Designing a nanobody against HrpB1

The target is the type III secretion protein HrpB1.

Target sequence: MLNAMMSVFSGGMRIGAMPELHDVLGALRAWQPDSPLADVCEARLLINQTEWREAANLLRHVTSRHANLPVVSALYALCLFMQHDDEWRRAATDAVDTGNDTAIAIVARFLNVPNDEAASVHGPELSTRVLAAIETTHALEHG

Starting nanobody, numbered sequentially along the chain: EVQLVESGGGVVQPGGSLRLSCVASRILSDRSHTAWYRQTPGNQRDWLATIFNRGSKKYADSVKGRFTVSRDNAKNTVYLQMNSLRPEDTALYYCRDGRIGYWGQGTLVTVSS

Here is the predicted structure of the unmutated complex.
């Protein structure tokens, strides 16, 4: 049931079905008030609306109460990155450390790292290229 | 500067097994993931497998089910267990840490038919 609800939520995000997304969020909060899933869904809505600070605050709350949520680390890194908050590098590194494909892809996307199969076959794989991009941005800030 | 050193290569018959080792020159407090690659004559290095700090593992389709990556943190070593070896697995094998940007000399694996 939770997996089905999350699939519907992700599908709604893809097509921009905002009233339906709010209904799903309301159901998640009623059904599982202590679960981080509703907070993650709300953070995704805030990100879609470019409310970076509010999304980061919510995701920070999730990370303080729950471990091993790879996508949360990646979305948190994105929000910090968009706010120019220096802590984004640690959050992005945490996301890569999970090995989760979705988390790594999120970081790759906001760092403009190509995520195509040809690049992965003939050179360093995506996670290595993403980590290099994190380091490169750090070098520019010090230089 | 930290270096990764590959070892454990050798000559083996088809269907055989080998275990490669990837040892860091010193213990790293801020480790990244470790990935294995191989290079055949005249070709670029191909990615094979990665083990992440949190323990998850990924494999290239060409080695899924035959190769297993693992880590022993006490020995600061990452392993590549290679089973059911084929002549096309003959290559120079490298490991690389995501934060360490240098390639080592590699370890040669020869699978002779």
């Amino acid at each position: 049931m939770l997996n089905a609800m999350m699939s519907v939520f992700s599908g709604g995000m893809r097509i921009g079905a905002m009233p339906e997304l709010h209904d799903v969020l309301g159901a998640l909060r009623a059904w599982q008030p202590d679960s981080p899933l509703a907070d993650v869904c709300e953070a995704r809505l805030l990100i879609n609306q470019t409310e970076w600070r509010e999304a980061a605050n919510l995701l920070r709350h999730v990370t303080s109460r729950h471990a091993n949520l790879p996508v949360v680390s990646a979305l948190y890194a994105l929000c910090l990155f968009m706010q120019h908050d220096d802590e984004w590098r640690r959050a992005a590194t945490d996301a890569v450390d999970t090995g989760n494909d979705t988390a790594i892809a999120i970081v790759a996307r906001f760092l403009n790292v190509p995520n195509d199969e040809a690049a992965s076959v003939h050179g360093p794989e995506l996670s290595t290229r993403v980590l290099a991009a994190i380091e490169t941005t750090h070098a520019l800030e010090h230089g | 500067e930290v270096q990764l050193v590959e070892s454990g290569g050798g000559v083996v018959q088809p269907g055989g097994s080998l275990r490669l080792s990837c040892v860091a020159s010193r213990i790293l407090s801020d480790r990244s993931h470790t990935a294995w690659y191989r290079q055949t004559p005249g070709n670029q290095r191909d990615w094979l497998a990665t083990i992440f700090n949190r323990g998850s593992k990924k494999y290239a389709d060409s080695v899924k089910g035959r190769f297993t990556v693992s880590r022993d943190n006490a020995k600061n070593t990452v392993y590549l267990q290679m089973n059911s070896l084929r002549p096309e697995d003959t290559a120079l094998y490298y490991c690389r840490d995501g934060r360490i940007g240098y390639w080592g000399q590699g370890t040669l694996v020869t699978v002779s038919s």

Both the structures and the effects on binding are computational predictions, and none has been measured experimentally.

The first variant, G98D in the nanobody's CDR3, is strongly disfavored by the calculation. The glycine only grazes target T128 and L131, and with aspartate there is no reliable model of the complex. There may be too little room for a side chain against this target helix, and a carboxylate would be poorly solvated beside a leucine.

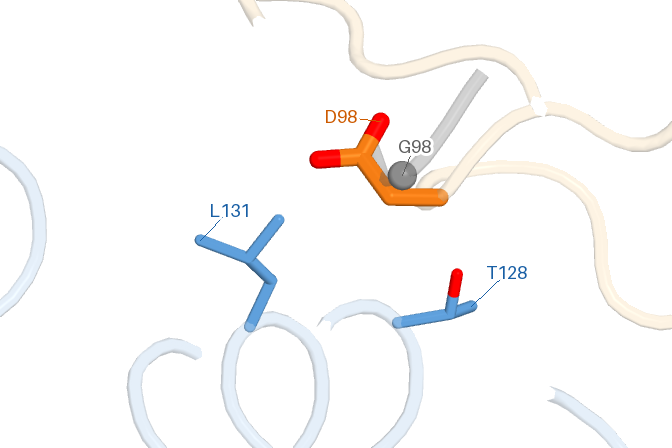
G98D is shown with the old residue in gray, the new side chain in orange, and target T128 and L131 in blue. Each close-up shows one of several predicted models, with close polar atoms joined by dashes; only those that persist from model to model count as bonds in the text.

T50I, in CDR2, gives a much poorer predicted binder than the starting sequence. The threonine hydrogen-bonds to target E125. Isoleucine keeps the branched shape but adds bulk and has no hydroxyl, so it probably sets a nonpolar group against an acid, although the variant cannot be placed with confidence.

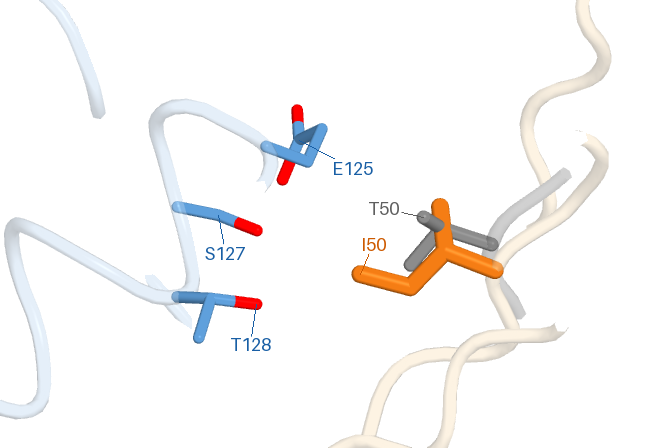
T50I is shown with target E125, S127 and T128.

The double mutation H33A and K58A is predicted to bind far more weakly. In CDR1, H33 hydrogen-bonds to target E125, S127 and T128 and rests against L131. In CDR2, K58 bonds to the backbone of target G99 and forms a salt bridge with D101. Alanine can supply none of these side-chain bonds, but the loss cannot be divided between the two mutations.

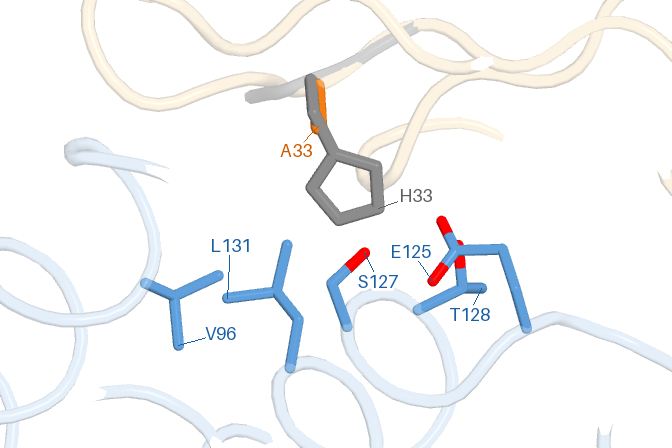
H33A is overlaid on the parent pose, with target V96, E125, S127, T128 and L131.

S56R, in CDR2, is disfavored by the calculation. The serine makes a hydrogen bond to the backbone of target T98. The arginine's contacts are uncertain, but it is plausibly too long to present a donor to a main chain so close by.

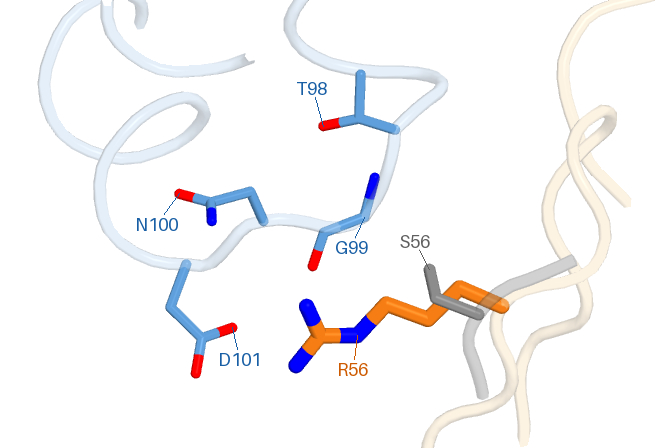
S56R appears beside target T98, G99, N100 and D101.

N53K, also in CDR2, is a better predicted binder, and this variant becomes the parent sequence. The asparagine both packs against target D97 and hydrogen-bonds to it, while the lysine keeps only the packing. The contacts alone therefore do not explain the gain. A positive charge near the aspartate may help, though no salt bridge is modeled.

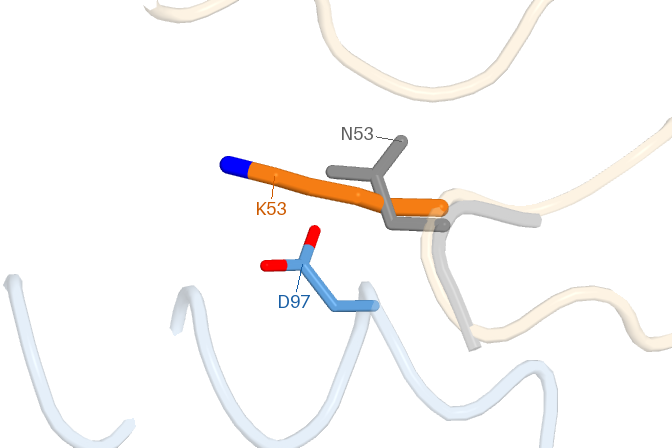
N53K is shown with target D97.

Combining H33R with G98A on this parent gives much weaker predicted binding. Binder H33 now hydrogen-bonds to target S127 and T128 and leans on L131, while binder G98 lightly touches the last two. Both mutations add bulk at the same stretch of helix and may crowd it, but neither can be blamed individually.

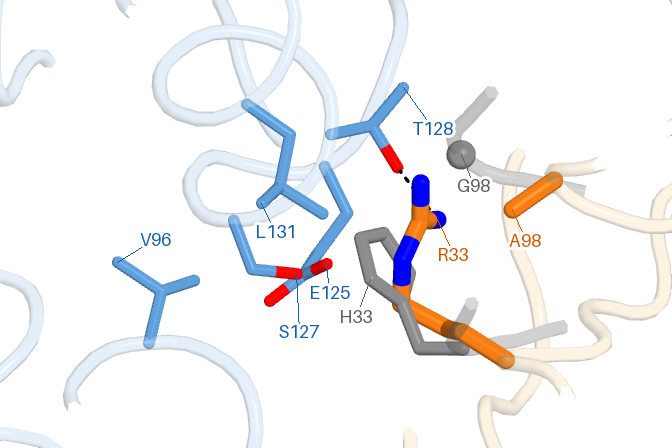
H33R and G98A are shown with target V96, E125, S127, T128 and L131.

F52R, in CDR2, is strongly disfavored by the calculation. The phenyl ring lies against target G99, I104 and S127, and no dependable binding mode emerges with arginine. A flexible, charged chain is presumably a poor substitute for a flat ring on this uncharged patch.

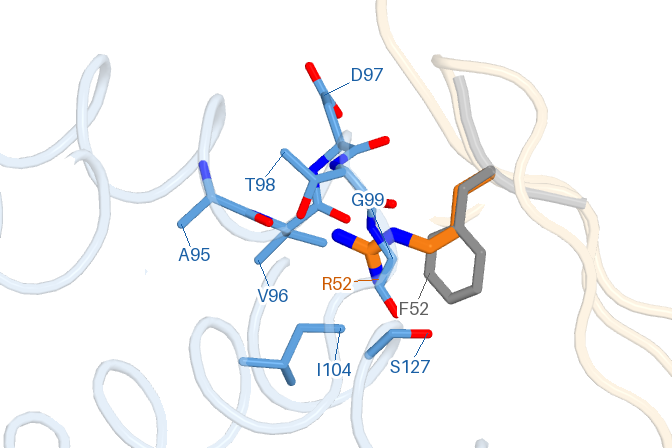
F52R is superimposed on the parent pose, among target residues including G99, I104 and S127.

G98L is a far poorer predicted binder than the parent sequence. Leucine might seem a natural partner for target L131, which the binder's glycine just reaches, along with T128. Since a hydrophobic side chain fares badly as an acidic one does, the likely constraint is space, or a CDR3 backbone conformation that needs glycine.

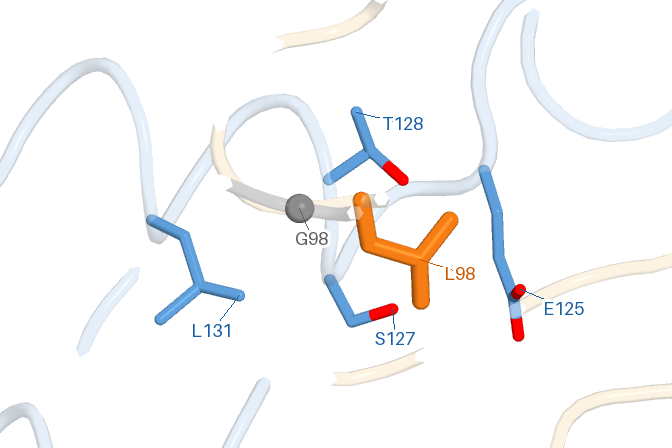
G98L appears with target E125, S127, T128 and L131.

With T50A, the nanobody is predicted to bind much more weakly. In the current parent, T50 makes only marginal contact with target E125, so its contacts hardly account for so large an effect. Both a larger and a smaller nonpolar residue fare badly, which suggests that threonine's hydroxyl or exact shape helps organize the binding surface.

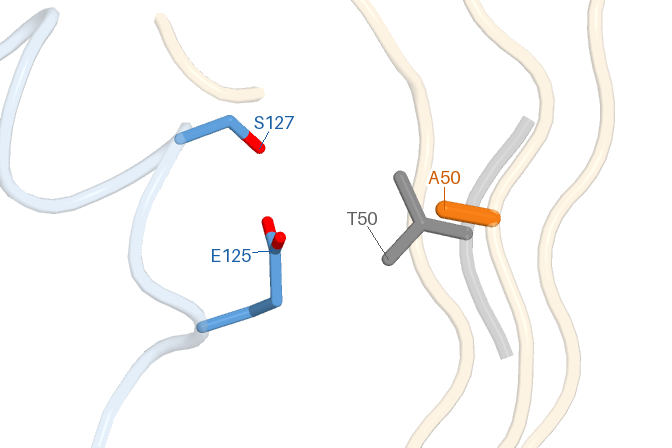
T50A is shown with target E125 and S127.

H33Y is strongly disfavored. The histidine packs against target S127 and L131 while hydrogen-bonding to S127 and T128. Tyrosine is also aromatic, but it is longer and carries its polar group at the far tip, so it probably cannot make the same bonds from the same position.

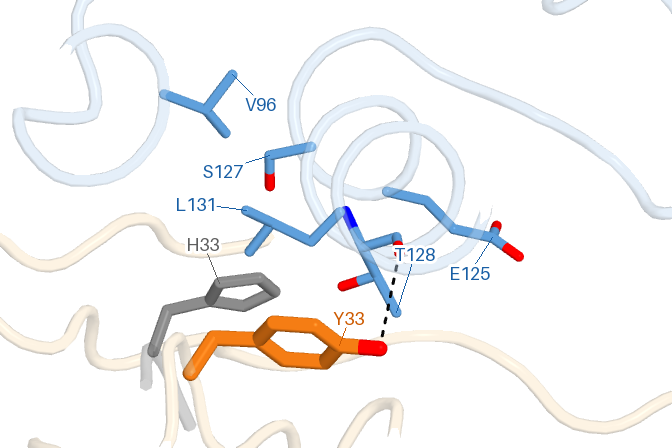
H33Y is shown among target V96, E125, S127, T128 and L131.

F52L together with G98A makes a much poorer predicted binder. Leucine removes the ring that covers target G99, I104 and S127, and alanine adds a methyl group close to target T128 and L131. Either could disturb the fit, and this variant, which has no trustworthy modeled pose, does not separate them.

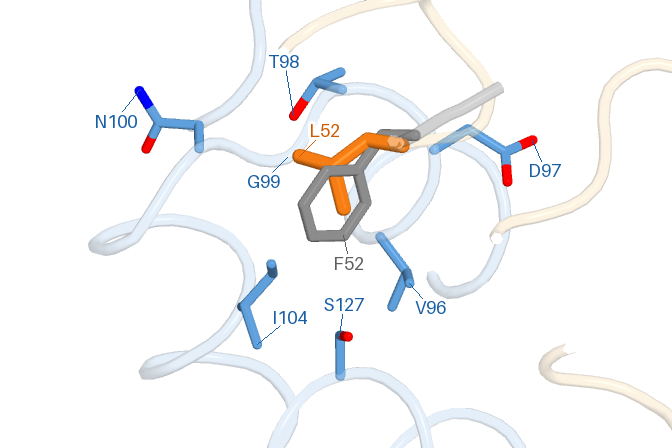
F52L is laid over the parent pose, with target residues including G99, I104 and S127.

The conservative CDR3 mutation R99K is predicted to bind more weakly. Binder R99 forms a salt bridge with target E135. Lysine keeps the charge, so the loss may reflect its shorter reach or the absence of the guanidinium group, which can engage both oxygens of a carboxylate.

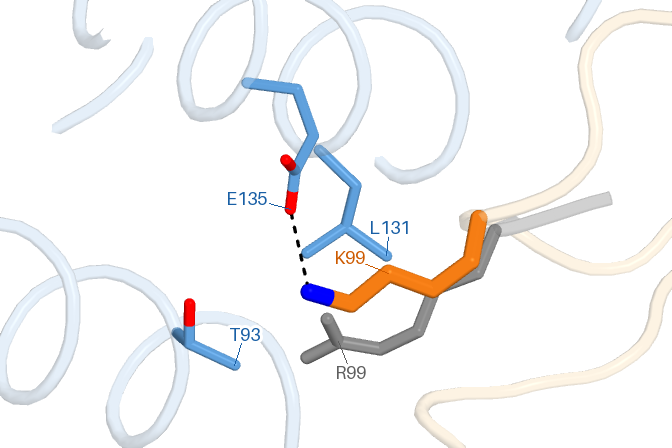
R99K appears with target T93, L131 and E135.

With H33S, predicted binding is far weaker. Serine can form hydrogen bonds, but it is probably too short to reach target S127 and T128 as histidine does, and it has no ring to lay against L131. Polarity alone seems insufficient here.

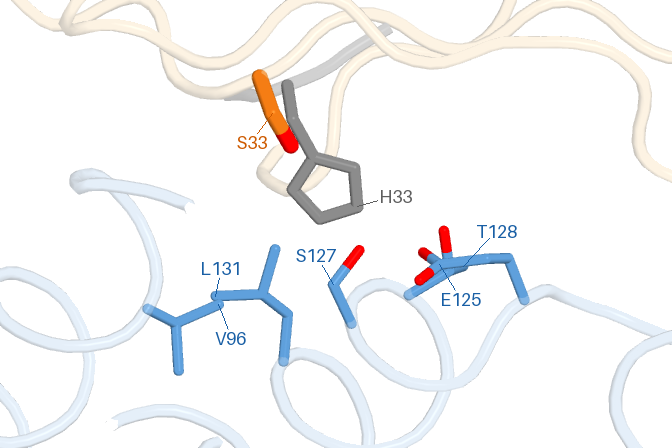
H33S is shown with target V96, E125, S127, T128 and L131.

R54Y, in CDR2, is favored by the calculation and joins N53K in the parent sequence. Tyrosine packs against target D97 and T98 as the arginine does, although the main-chain hydrogen bond to D97 is lost. The interface also shifts elsewhere. Binder H33 and A35 gain contact with target P124, and binder W47 with target G123. Meanwhile, H33 gives up its hydrogen bond to target S127, and binder F52 leaves target I104 and S127. The gain may come from this reseating as much as from the tyrosine's own contacts.

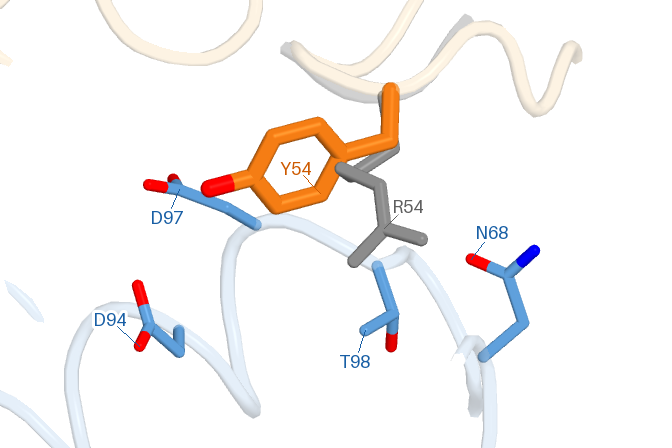
R54Y is shown with target N68, D94, D97 and T98.

F52L, now made alone on the new parent, is strongly disfavored. Although the phenylalanine's only remaining packing partner is target G99, leucine yields no convincing complex. A glycine leaves the backbone exposed, and a flat ring likely covers such a surface better than a branched aliphatic group does.

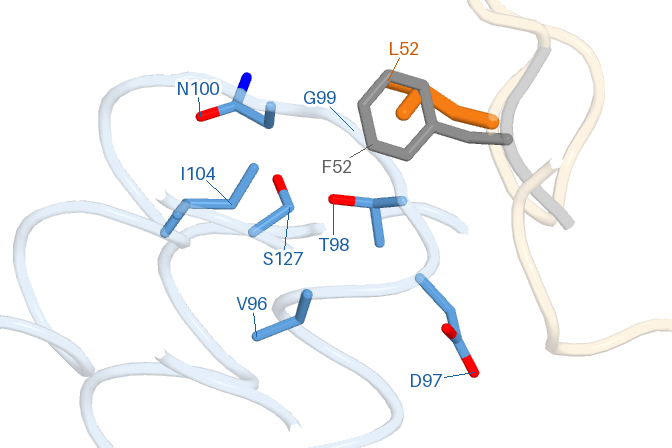
F52L is overlaid on the parent pose, near target residues including D97, T98, G99 and S127.

H33N is a much poorer predicted binder. In this parent, the histidine sits against target P124, S127 and T128 and hydrogen-bonds to T128. Asparagine can mimic some of histidine's hydrogen bonding but offers less surface for packing. Taken with the serine and tyrosine variants, this suggests that the site needs both the size and the polarity of the imidazole.

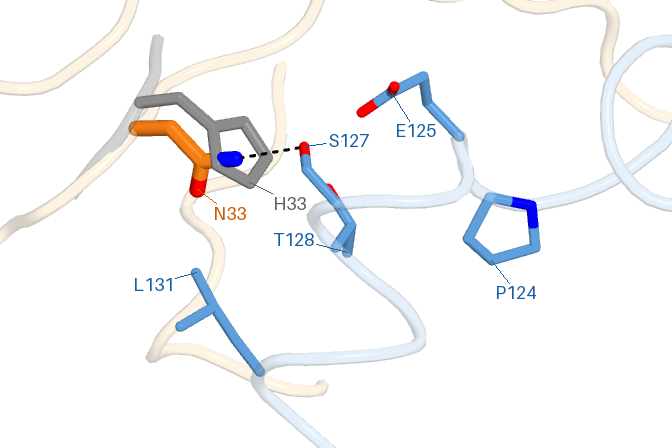
H33N appears with target P124, E125, S127, T128 and L131.

The variant carrying F52Y and S56N is predicted to bind more tightly, and both mutations pass into the parent sequence. Where phenylalanine meets only target G99, tyrosine spreads across D97, T98, G99 and S127 and hydrogen-bonds to S127. At binder position 56, serine by now only brushes target T98, whereas asparagine bonds to the backbone of both T98 and G99. Each mutation seems to extend a polar group just far enough to find a partner, but their contributions cannot be told apart.

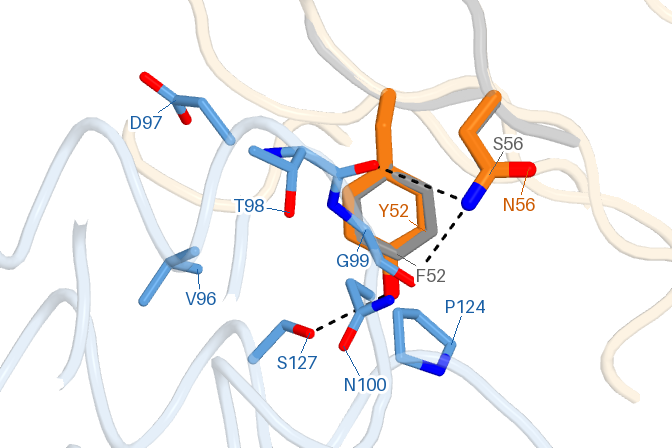
F52Y and S56N are shown with target residues including D97, T98, G99 and S127.

Y52L is heavily disfavored by the calculation. Leucine lacks both the ring that spans target D97, T98 and G99 and the hydroxyl available to S127. The result matches the earlier leucine variants and supports the inference that this position needs an aromatic side chain, even with N56 present in the binder.

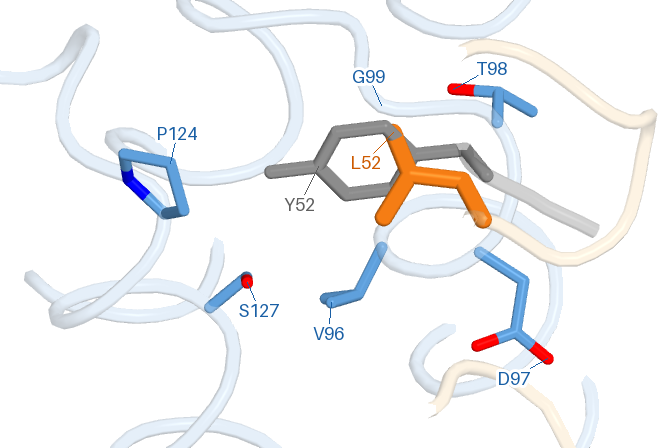
Y52L is shown with target V96, D97, T98, G99, P124 and S127.

The best design overall carries F52Y, N53K, R54Y and S56N. It is a far better predicted binder than the starting nanobody, and its interface is modeled with confidence.

Final sequence: EVQLVESGGGVVQPGGSLRLSCVASRILSDRSHTAWYRQTPGNQRDWLATIYKYGNKKYADSVKGRFTVSRDNAKNTVYLQMNSLRPEDTALYYCRDGRIGYWGQGTLVTVSS

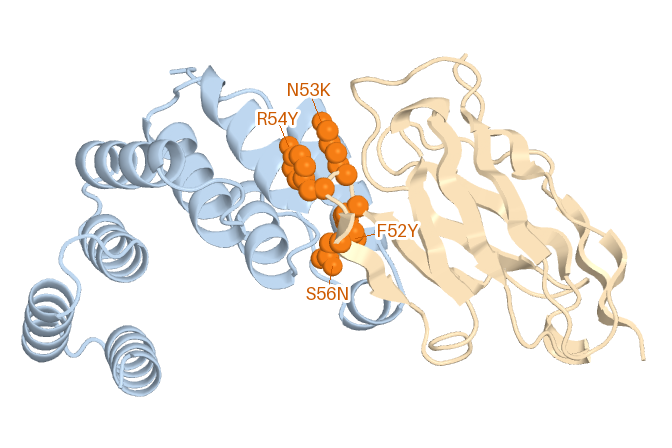
The whole final complex is shown with the target in pale blue, the binder in pale orange, and the side chains that differ from the start as orange spheres.

The predictions favor a binder whose CDR2 covers the target from D94 to D101, where a helix runs out into a loop. Binder position 52 calls for an aromatic ring over target G99, and tyrosine there also bonds to S127. Lysine is preferred to asparagine at 53, beside target D97. Tyrosine is preferred to arginine at 54, where it rests on target D97 and T98 and, in the final model, hydrogen-bonds to D94. A compact polar residue at 56 suits the target backbone, and binder K58, never mutated alone, retains its salt bridge with target D101.

Along the target helix from H122 to E135, the predictions favor the nanobody's original residues: histidine at 33 to pack and bond with target T128, glycine at 98, and arginine at 99 to pair with target E135. Binder A35 and W47 add packing around target P124, and threonine is best kept at binder position 50 despite its sparse contacts. The changes to avoid, by these calculations, are replacing the histidine at 33, putting a nonpolar residue at 50, removing the ring at 52, placing arginine at 56, adding bulk at 98, and trading arginine for lysine at 99.